# Fitting a nanobody to a helical surface of a Kaistia protein

How can a binder grip a surface that is both greasy and charged? On this PH domain-containing protein from Kaistia, the helices present methionine, branched hydrocarbons and small alanines right beside acidic side chains. A binder has to cover the nonpolar parts without burying a carboxylate that has no partner.

Target sequence: MDVLELLGALHNALQAGASVDDTESWMQAFGAIRREIEADPKSDKYDIETLDVLAGKLATLIAELEAGRPEPDFKPARTWVAALGAAVHRRRS

Starting nanobody (VHH): QVQLQESGGGLVQAGGSLRLSCAASAALSNFFSIGWYRQAPGKERAAAAAAYLGLLNYAADSVKGRFTISRDNAKNTVYLQMNSLKPEDTAVYYCAARLRGSGGYFYWGQGTQVTVSS

This is the structural model for those sequences.
Amino acid sequence: MDVLELLGALHNALQAGASVDDTESWMQAFGAIRREIEADPKSDKYDIETLDVLAGKLATLIAELEAGRPEPDFKPARTWVAALGAAVHRRRS
Amino acid sequence: QVQLQESGGGLVQAGGSLRLSCAASAALSNFFSIGWYRQAPGKERAAAAAAYLGLLNYAADSVKGRFTISRDNAKNTVYLQMNSLKPEDTAVYYCAARLRGSGGYFYWGQGTQVTVSS
Repeated sequence: MDVLELLGALHNALQAGASVDDTESWMQAFGAIRREIEADPKSDKYDIETLDVLAGKLATLIAELEAGRPEPDFKPARTWVAALGAAVHRRRS
Repeated sequence: QVQLQESGGGLVQAGGSLRLSCAASAALSNFFSIGWYRQAPGKERAAAAAAYLGLLNYAADSVKGRFTISRDNAKNTVYLQMNSLKPEDTAVYYCAARLRGSGGYFYWGQGTQVTVSS
């Protein structure tokens, strides 16, 4: 599975209107993305640090959804998915 | 049906520590999430800390660095280590869990009181 395709799919899924029911698919995608990046010998320190920041933002979003917050903030997680996608794309070009 | 039973609550002076336990009636691998929520008098119940499938851990900003979630899979138990306690941490603490594959379905414990005196 191509990691850029996984990142694109996760980015699209992290939108207003998503619910707690969607969170398991997000975690499956994040787990696959982490596995691919950690297994890739071209991954660097920035990639790993960005994964860790994304993990924190994703956990916060999931917790907001679980708590029933009426307007969860998707922007931090979306931003860091995009940042990781850009980093992966630059390494390949 | 999943049962969750909390223990370890009590009265403690500010600056002190407590460890809460949540014993589950099922293996922890069955849960998408398991963690602690707290409700102070006059406030809405809010998440304090949670673990997600062993991949992510969450702690609310107000408790980061002071509260740590951990687990013992052999005992089907999740812990909340609470350090540097403040009077603002006074609340009923509930263990709550979502089963994998059940969507947003939550199981709740009955709660344990934590009181932090100044």

Residues are numbered sequentially along each chain, not by an antibody scheme. All structures and binding outcomes here are computed, not measured. Each trial makes substitutions in the current lead, the best design so far, and is compared with it.

## Trial 1: F106L

The nanobody's Phe106, in CDR3, rests against the target's Glu66. Replacing it with leucine is predicted to strengthen binding, and the variant becomes the current lead. Leu106 only grazes Glu66. The ring's contact is evidently dispensable, and a smaller side chain may leave more room for the polar groups around that carboxylate.

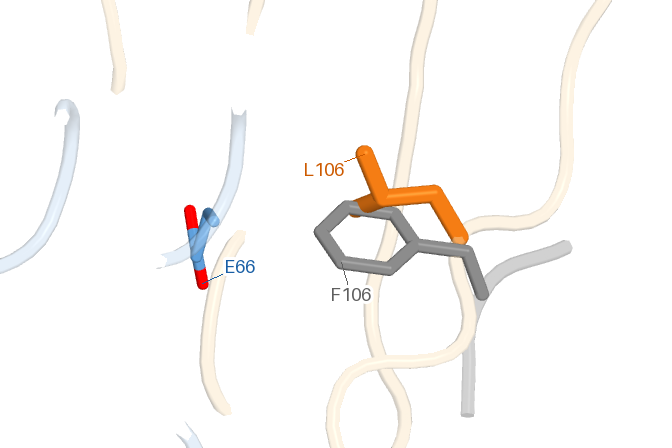
F106L beside the target's Glu66, with the old side chain gray, the new one orange and target residues blue. Each close-up shows one of several predicted models, with close polar atoms joined by dashes; the text goes by what most predictions agree on, which may be fewer bonds.

## Trial 2: Y58F + G101A

Tyr58 in CDR2 lies across the target's Ala59, Thr60 and Ala63, while the backbone of Gly101 in CDR3 hydrogen-bonds to the target's Glu24. The double variant is a far poorer predicted binder, with no reliable docked arrangement. Either the missing hydroxyl or the added methyl could be responsible.

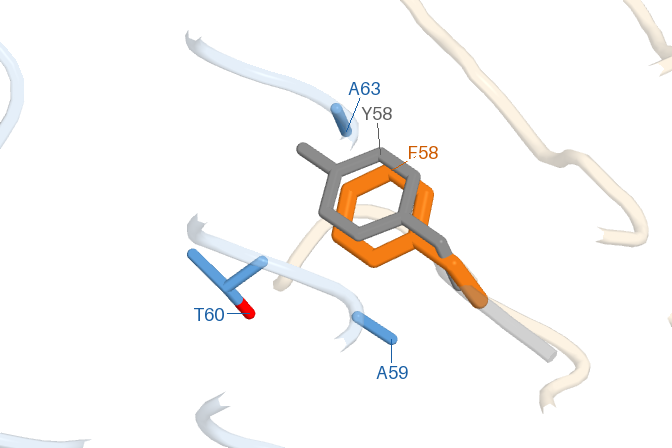
Y58F, laid onto the earlier design's pose, with the target's Ala59, Thr60 and Ala63.

## Trial 3: L56Y + S102R

Leu56 in CDR2 sits among the target's Met27, Phe30, Ala55, Leu58 and Ala59; Ser102 in CDR3 just brushes its Glu24. With tyrosine and arginine in their places, the modelled interface deteriorates. Tyr56 meets Ala55, Gly56 and Ala59 but misses the larger hydrophobic residues, and Arg102 forms no salt bridge. The lost packing is a plausible cause, though neither substitution is tested alone.

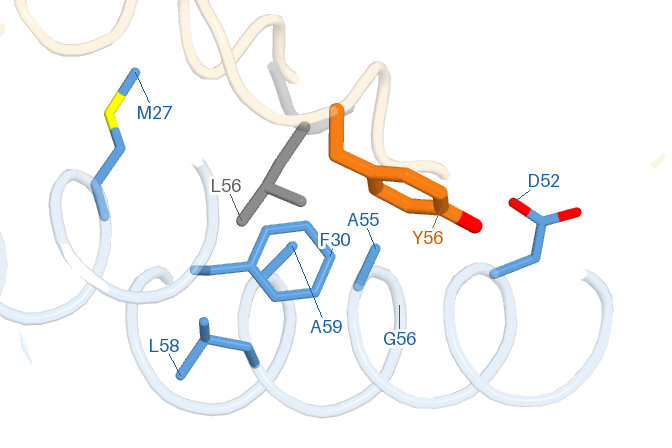
L56Y among the target's Met27, Phe30, Ala55, Leu58 and Ala59.

## Trial 4: G104M

Gly104 in CDR3 makes only glancing contact with the target's Val20 and Asp21. Methionine here is predicted to weaken binding. It does pack against Val20, but that contact may not repay the loss of glycine's backbone freedom.

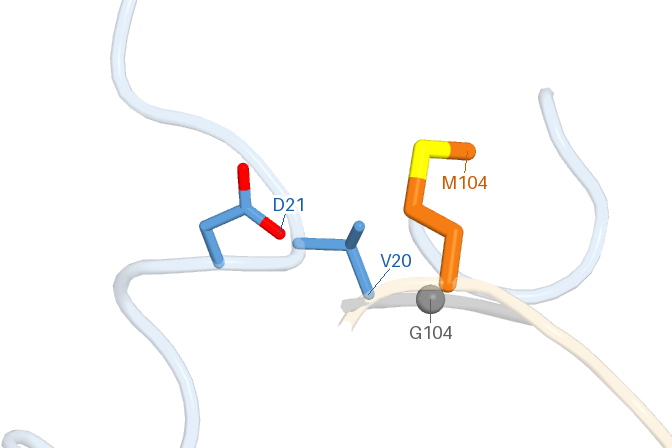
G104M next to the target's Val20 and Asp21.

## Trial 5: G104I

The same glycine, at the edge of the target's Val20 and Asp21, now becomes isoleucine. Predicted binding is much weaker. Ile104 also reaches Val20, so contacts alone do not explain the larger penalty. Branching close to the backbone may restrict the loop more than methionine does.

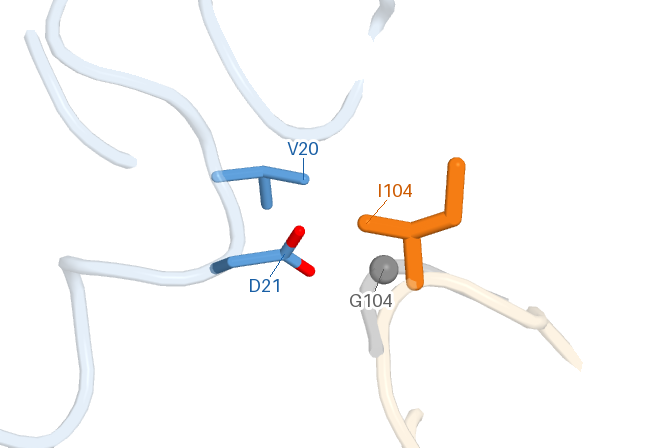
G104I with the target's Val20 and Asp21.

## Trial 6: F32L

Phe32 in CDR1 touches the target's Thr23, Glu24, Met27 and Ile62. With leucine there, the modelled interface improves, and this design takes over as the current lead.

Leu32 keeps Glu24 and Met27, and its neighbours adjust. The nanobody's Leu53 now meets Met27, while its Tyr52 gains the target's Ala59 and gives up Glu66. The smaller side chain may let CDR2 settle more comfortably against the helices.

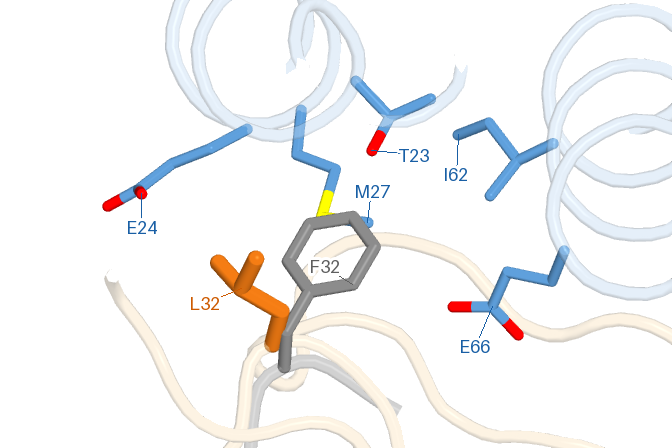
F32L with the target's Thr23, Glu24, Met27, Ile62 and Glu66.

## Trial 7: N30D

Asn30 in CDR1 has no lasting contact with the target. Changing it to aspartate leaves predicted binding about the same, so the current lead stays. Asp30 makes no stable contact either, and its charge is probably too remote to matter.

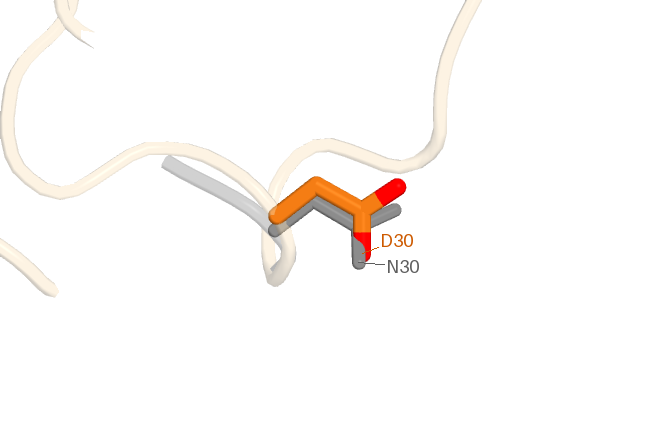
N30D, with no target residue near enough to draw.

## Trial 8: Y58L

This time Tyr58, which covers the target's Ala59, Thr60 and Ala63, is changed alone, to leucine. The modelled interface deteriorates sharply, and the nanobody can no longer be placed with confidence. Small residues make a shallow surface, which a broad phenol ring probably covers better than a short, branched chain.

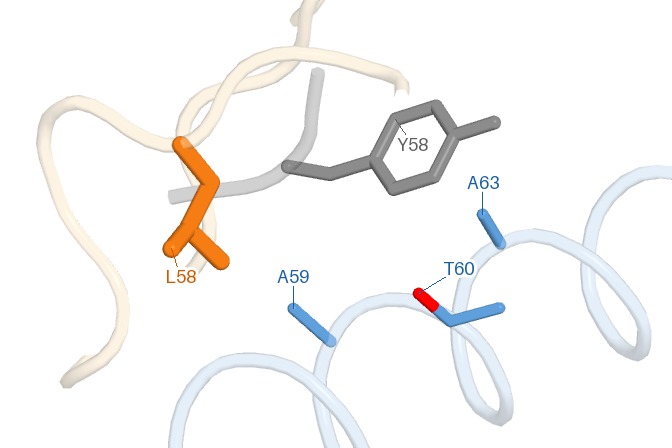
Y58L, laid onto the earlier design's pose, by the target's Ala59, Thr60 and Ala63.

## Trial 9: L55F

Leu55 in CDR2 contacts the target's Met27 and Gly31. Phenylalanine at this position gives a poorer predicted binder. The ring lies against the target's Arg34 instead, suggesting that it fits poorly beside Met27. The nanobody's Gly101 and Gly104 gain backbone hydrogen bonds to Glu24 and Asp21, apparently without making up the difference.

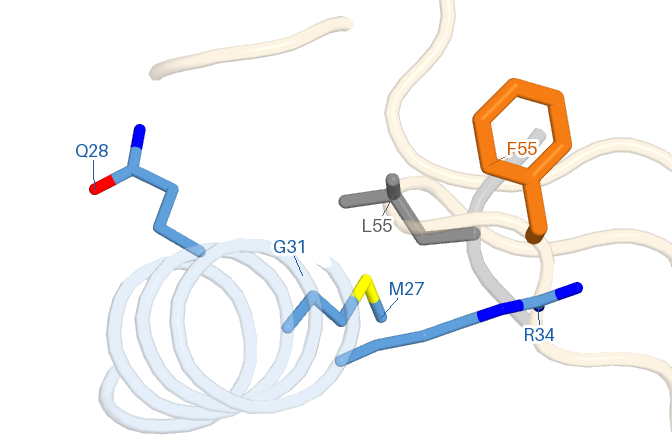
L55F near the target's Met27, Gln28, Gly31 and Arg34.

## Trial 10: R98N + R100E

Both arginines are in CDR3. Arg98 forms a salt bridge with the target's Glu66, hydrogen-bonds to Thr23 and the Val20 backbone, and packs against Val20 and Glu66. Arg100 pairs with the target's Glu24.

Substituting asparagine and glutamate is predicted to weaken binding greatly, and no dependable pose emerges. Asparagine lacks arginine's reach and charge, and glutamate would be expected to repel Glu24, but their shares of the loss cannot be separated.

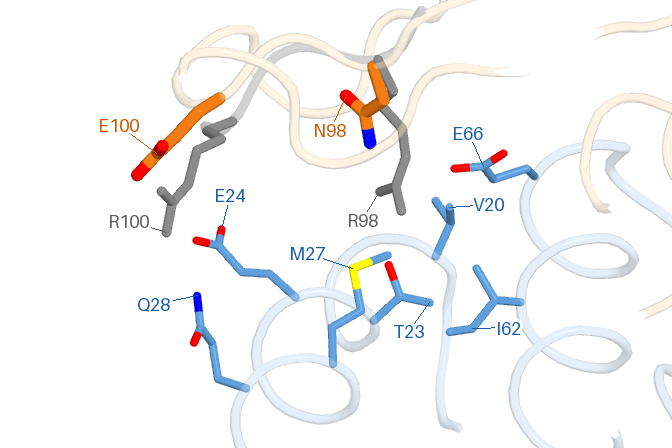
R98N + R100E, laid onto the earlier design's pose, with target residues including Val20, Thr23, Glu24 and Glu66.

## Trial 11: Y58I + R100T

These substitutions replace Tyr58, over the target's Ala59, Thr60 and Ala63, and Arg100, the partner of its Glu24. Predicted binding is far weaker, with the docking left uncertain. Losing the ring could be enough, judging by Y58L, although the missing positive charge may contribute.

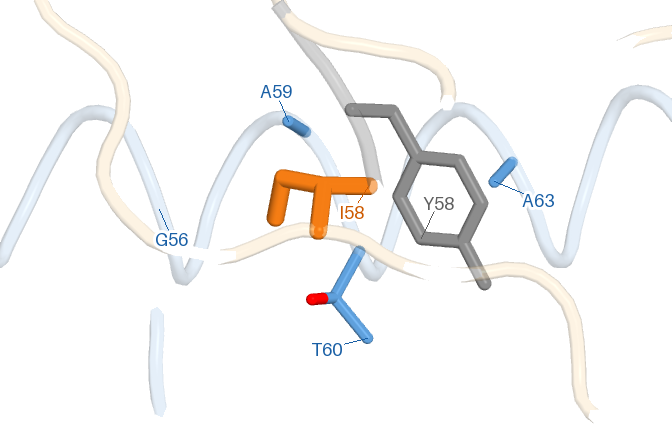
Y58I facing the target's Gly56, Ala59, Thr60 and Ala63.

## Trial 12: L56I

In the current lead, Leu56 nestles against the target's Met27, Phe30, Ala55 and Leu58. Its isomer isoleucine makes a much poorer predicted binder.

Ile56 touches Asp52 and Ala55 instead, and the nanobody loses the Leu53 contact with Met27 and the Arg100 salt bridge. Elsewhere, its framework Tyr37 reaches the target's Ala67, and its Tyr52 meets Ala63 and hydrogen-bonds to Glu66. The likely cost is leaving the hydrophobic patch less well covered.

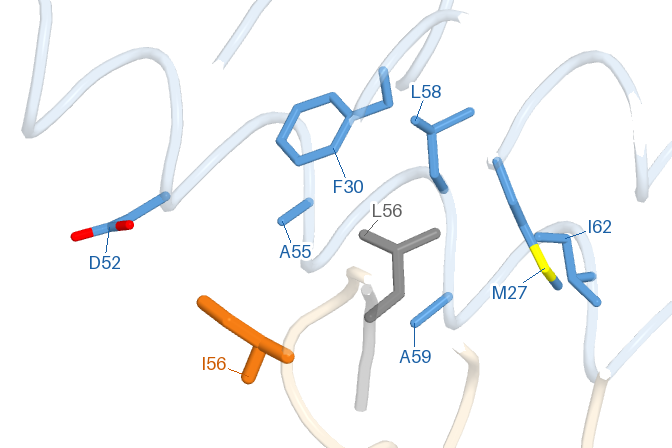
L56I with target residues including Met27, Phe30, Asp52, Ala55 and Leu58.

## Trial 13: N30R + L32S

In CDR1, Asn30 stands clear of the target, whereas Leu32 leans on its Glu24 and Met27. Arginine and serine together are predicted to weaken binding. Arg30 finds no steady partner, and Ser32 retains only Glu24. The nanobody's Leu55 also loses Met27, and its Arg98 lets go of Val20. Serine may be too small and polar to cover the methionine, though its effect is not isolated.

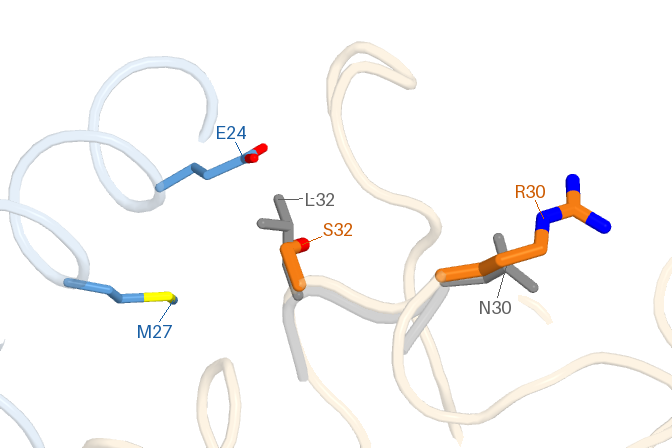
N30R + L32S with the target's Glu24 and Met27.

## Trial 14: Y58F + G101D

Tyr58 still spans the target's Ala59, Thr60 and Ala63, but Gly101 has no persistent contact in the current lead. With phenylalanine and aspartate, the modelled interface deteriorates severely and has no well-defined pose. Aspartate could disturb the loop or repel the acidic surface. As Y58F again comes with a glycine substitution, the hydroxyl's importance remains unresolved.

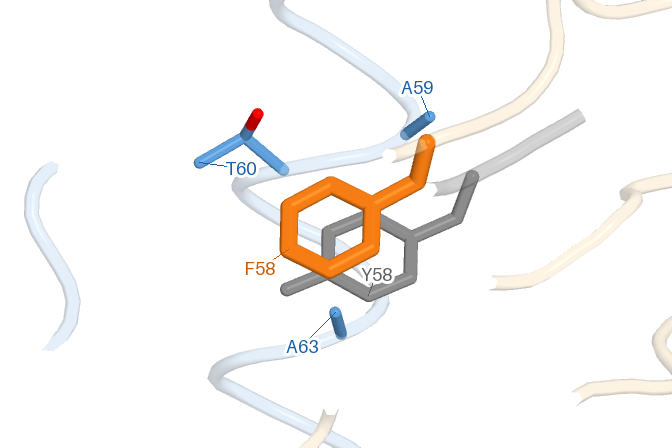
Y58F opposite the target's Ala59, Thr60 and Ala63.

## Trial 15: L53P + L56T

Both positions lie in CDR2, where Leu53 touches the target's Met27 and Leu56 contacts Met27, Phe30, Ala55 and Leu58. The combination of proline and threonine is a better predicted binder and becomes the current lead.

Pro53 only skims Met27, Thr56 keeps just Ala55, and the Arg100 salt bridge disappears. Tyr37 and Tyr52 gain the same contacts as with L56I, so those gains alone cannot explain the outcome.

More tellingly, the nanobody's Leu55 now lies against Met27, Phe30, Ala55, Leu58 and Ala59, taking over Leu56's original job. The backbone at Gly54 and Leu55 also hydrogen-bonds to the target's Arg34. Proline may favor this loop shape while threonine suits a more exposed position, but neither can be credited separately.

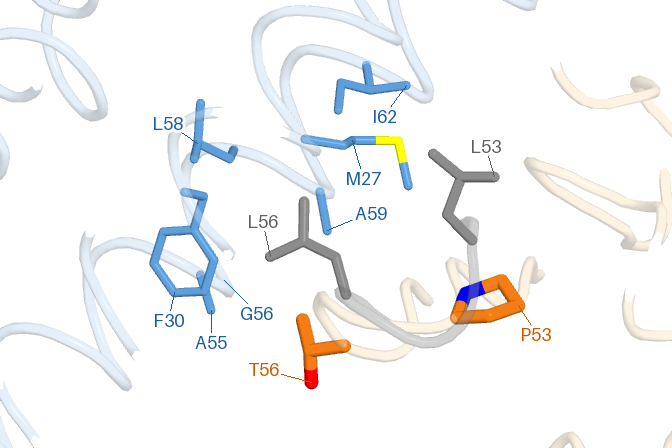
L53P + L56T with target residues including Met27, Phe30, Ala55 and Leu58.

## Trial 16: N30D

Asn30, still without a regular target contact, is changed to aspartate in the new current lead. Predicted binding is essentially unchanged, and the substitution is not carried forward. Asp30 again stays out of the interface.

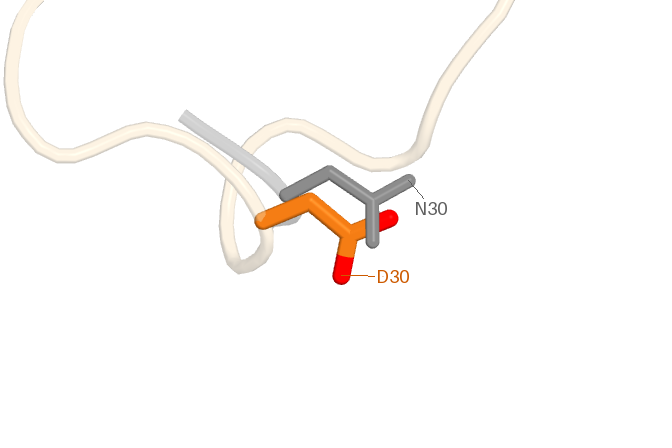
N30D, with no target residue within drawing range.

## Trial 17: L32M + P53Y

Leu32 sits against the target's Glu24 and Met27, and Pro53 lightly touches Met27. Methionine and tyrosine in their places make predicted binding much weaker. Their own contacts look much as before, but the Leu55 backbone loses its hydrogen bond to the target's Arg34. Removing proline may relax the CDR2 shape, although Met32 could share the responsibility.

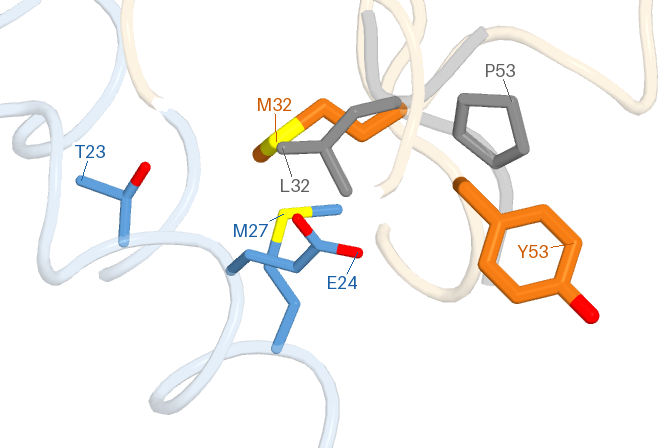
L32M + P53Y beside the target's Thr23, Glu24 and Met27.

## The resulting design

The best design overall comes from trial 15 and carries F32L + L53P + L56T + F106L. It is a far better predicted binder than the starting nanobody, with a confidently modelled interface.

Final sequence: QVQLQESGGGLVQAGGSLRLSCAASAALSNFLSIGWYRQAPGKERAAAAAAYPGLTNYAADSVKGRFTISRDNAKNTVYLQMNSLKPEDTAVYYCAARLRGSGGYLYWGQGTQVTVSS

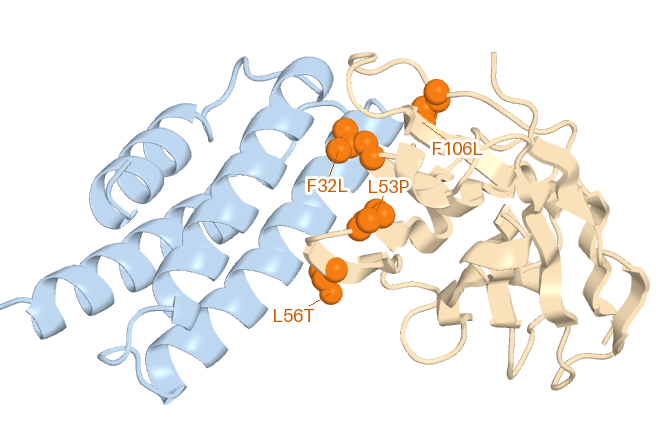
The final complex, with the target pale blue, the nanobody pale orange and side chains that differ from the start as orange spheres.

## What this target wants

The predictions favor a leucine in the hydrophobic patch formed by the target's Met27, Phe30, Ala55, Leu58 and Ala59. Either nanobody position 56 or 55 can supply it. The best arrangement uses Leu55, with Pro53 and Thr56 nearby and the loop backbone hydrogen-bonded to the target's Arg34. Nanobody Tyr58 covers the shallow Ala59, Thr60 and Ala63 surface, and every variant lacking it fares far worse.

The target's acids call for polar partners. In the best model, nanobody Arg98, Ser33 and Tyr52 all engage Glu66, with Arg98 also reaching Thr23 and the Val20 backbone. The backbones of Gly101 and Gly104 serve Glu24 and Asp21.

Leucine is favored over phenylalanine at nanobody positions 32 and 106, while position 30 accepts asparagine or aspartate. The predictions argue against bulky hydrophobic residues at 104, phenylalanine at 55, removing the CDR3 arginines together, and replacing the leucine in the hydrophobic patch unless another takes its place.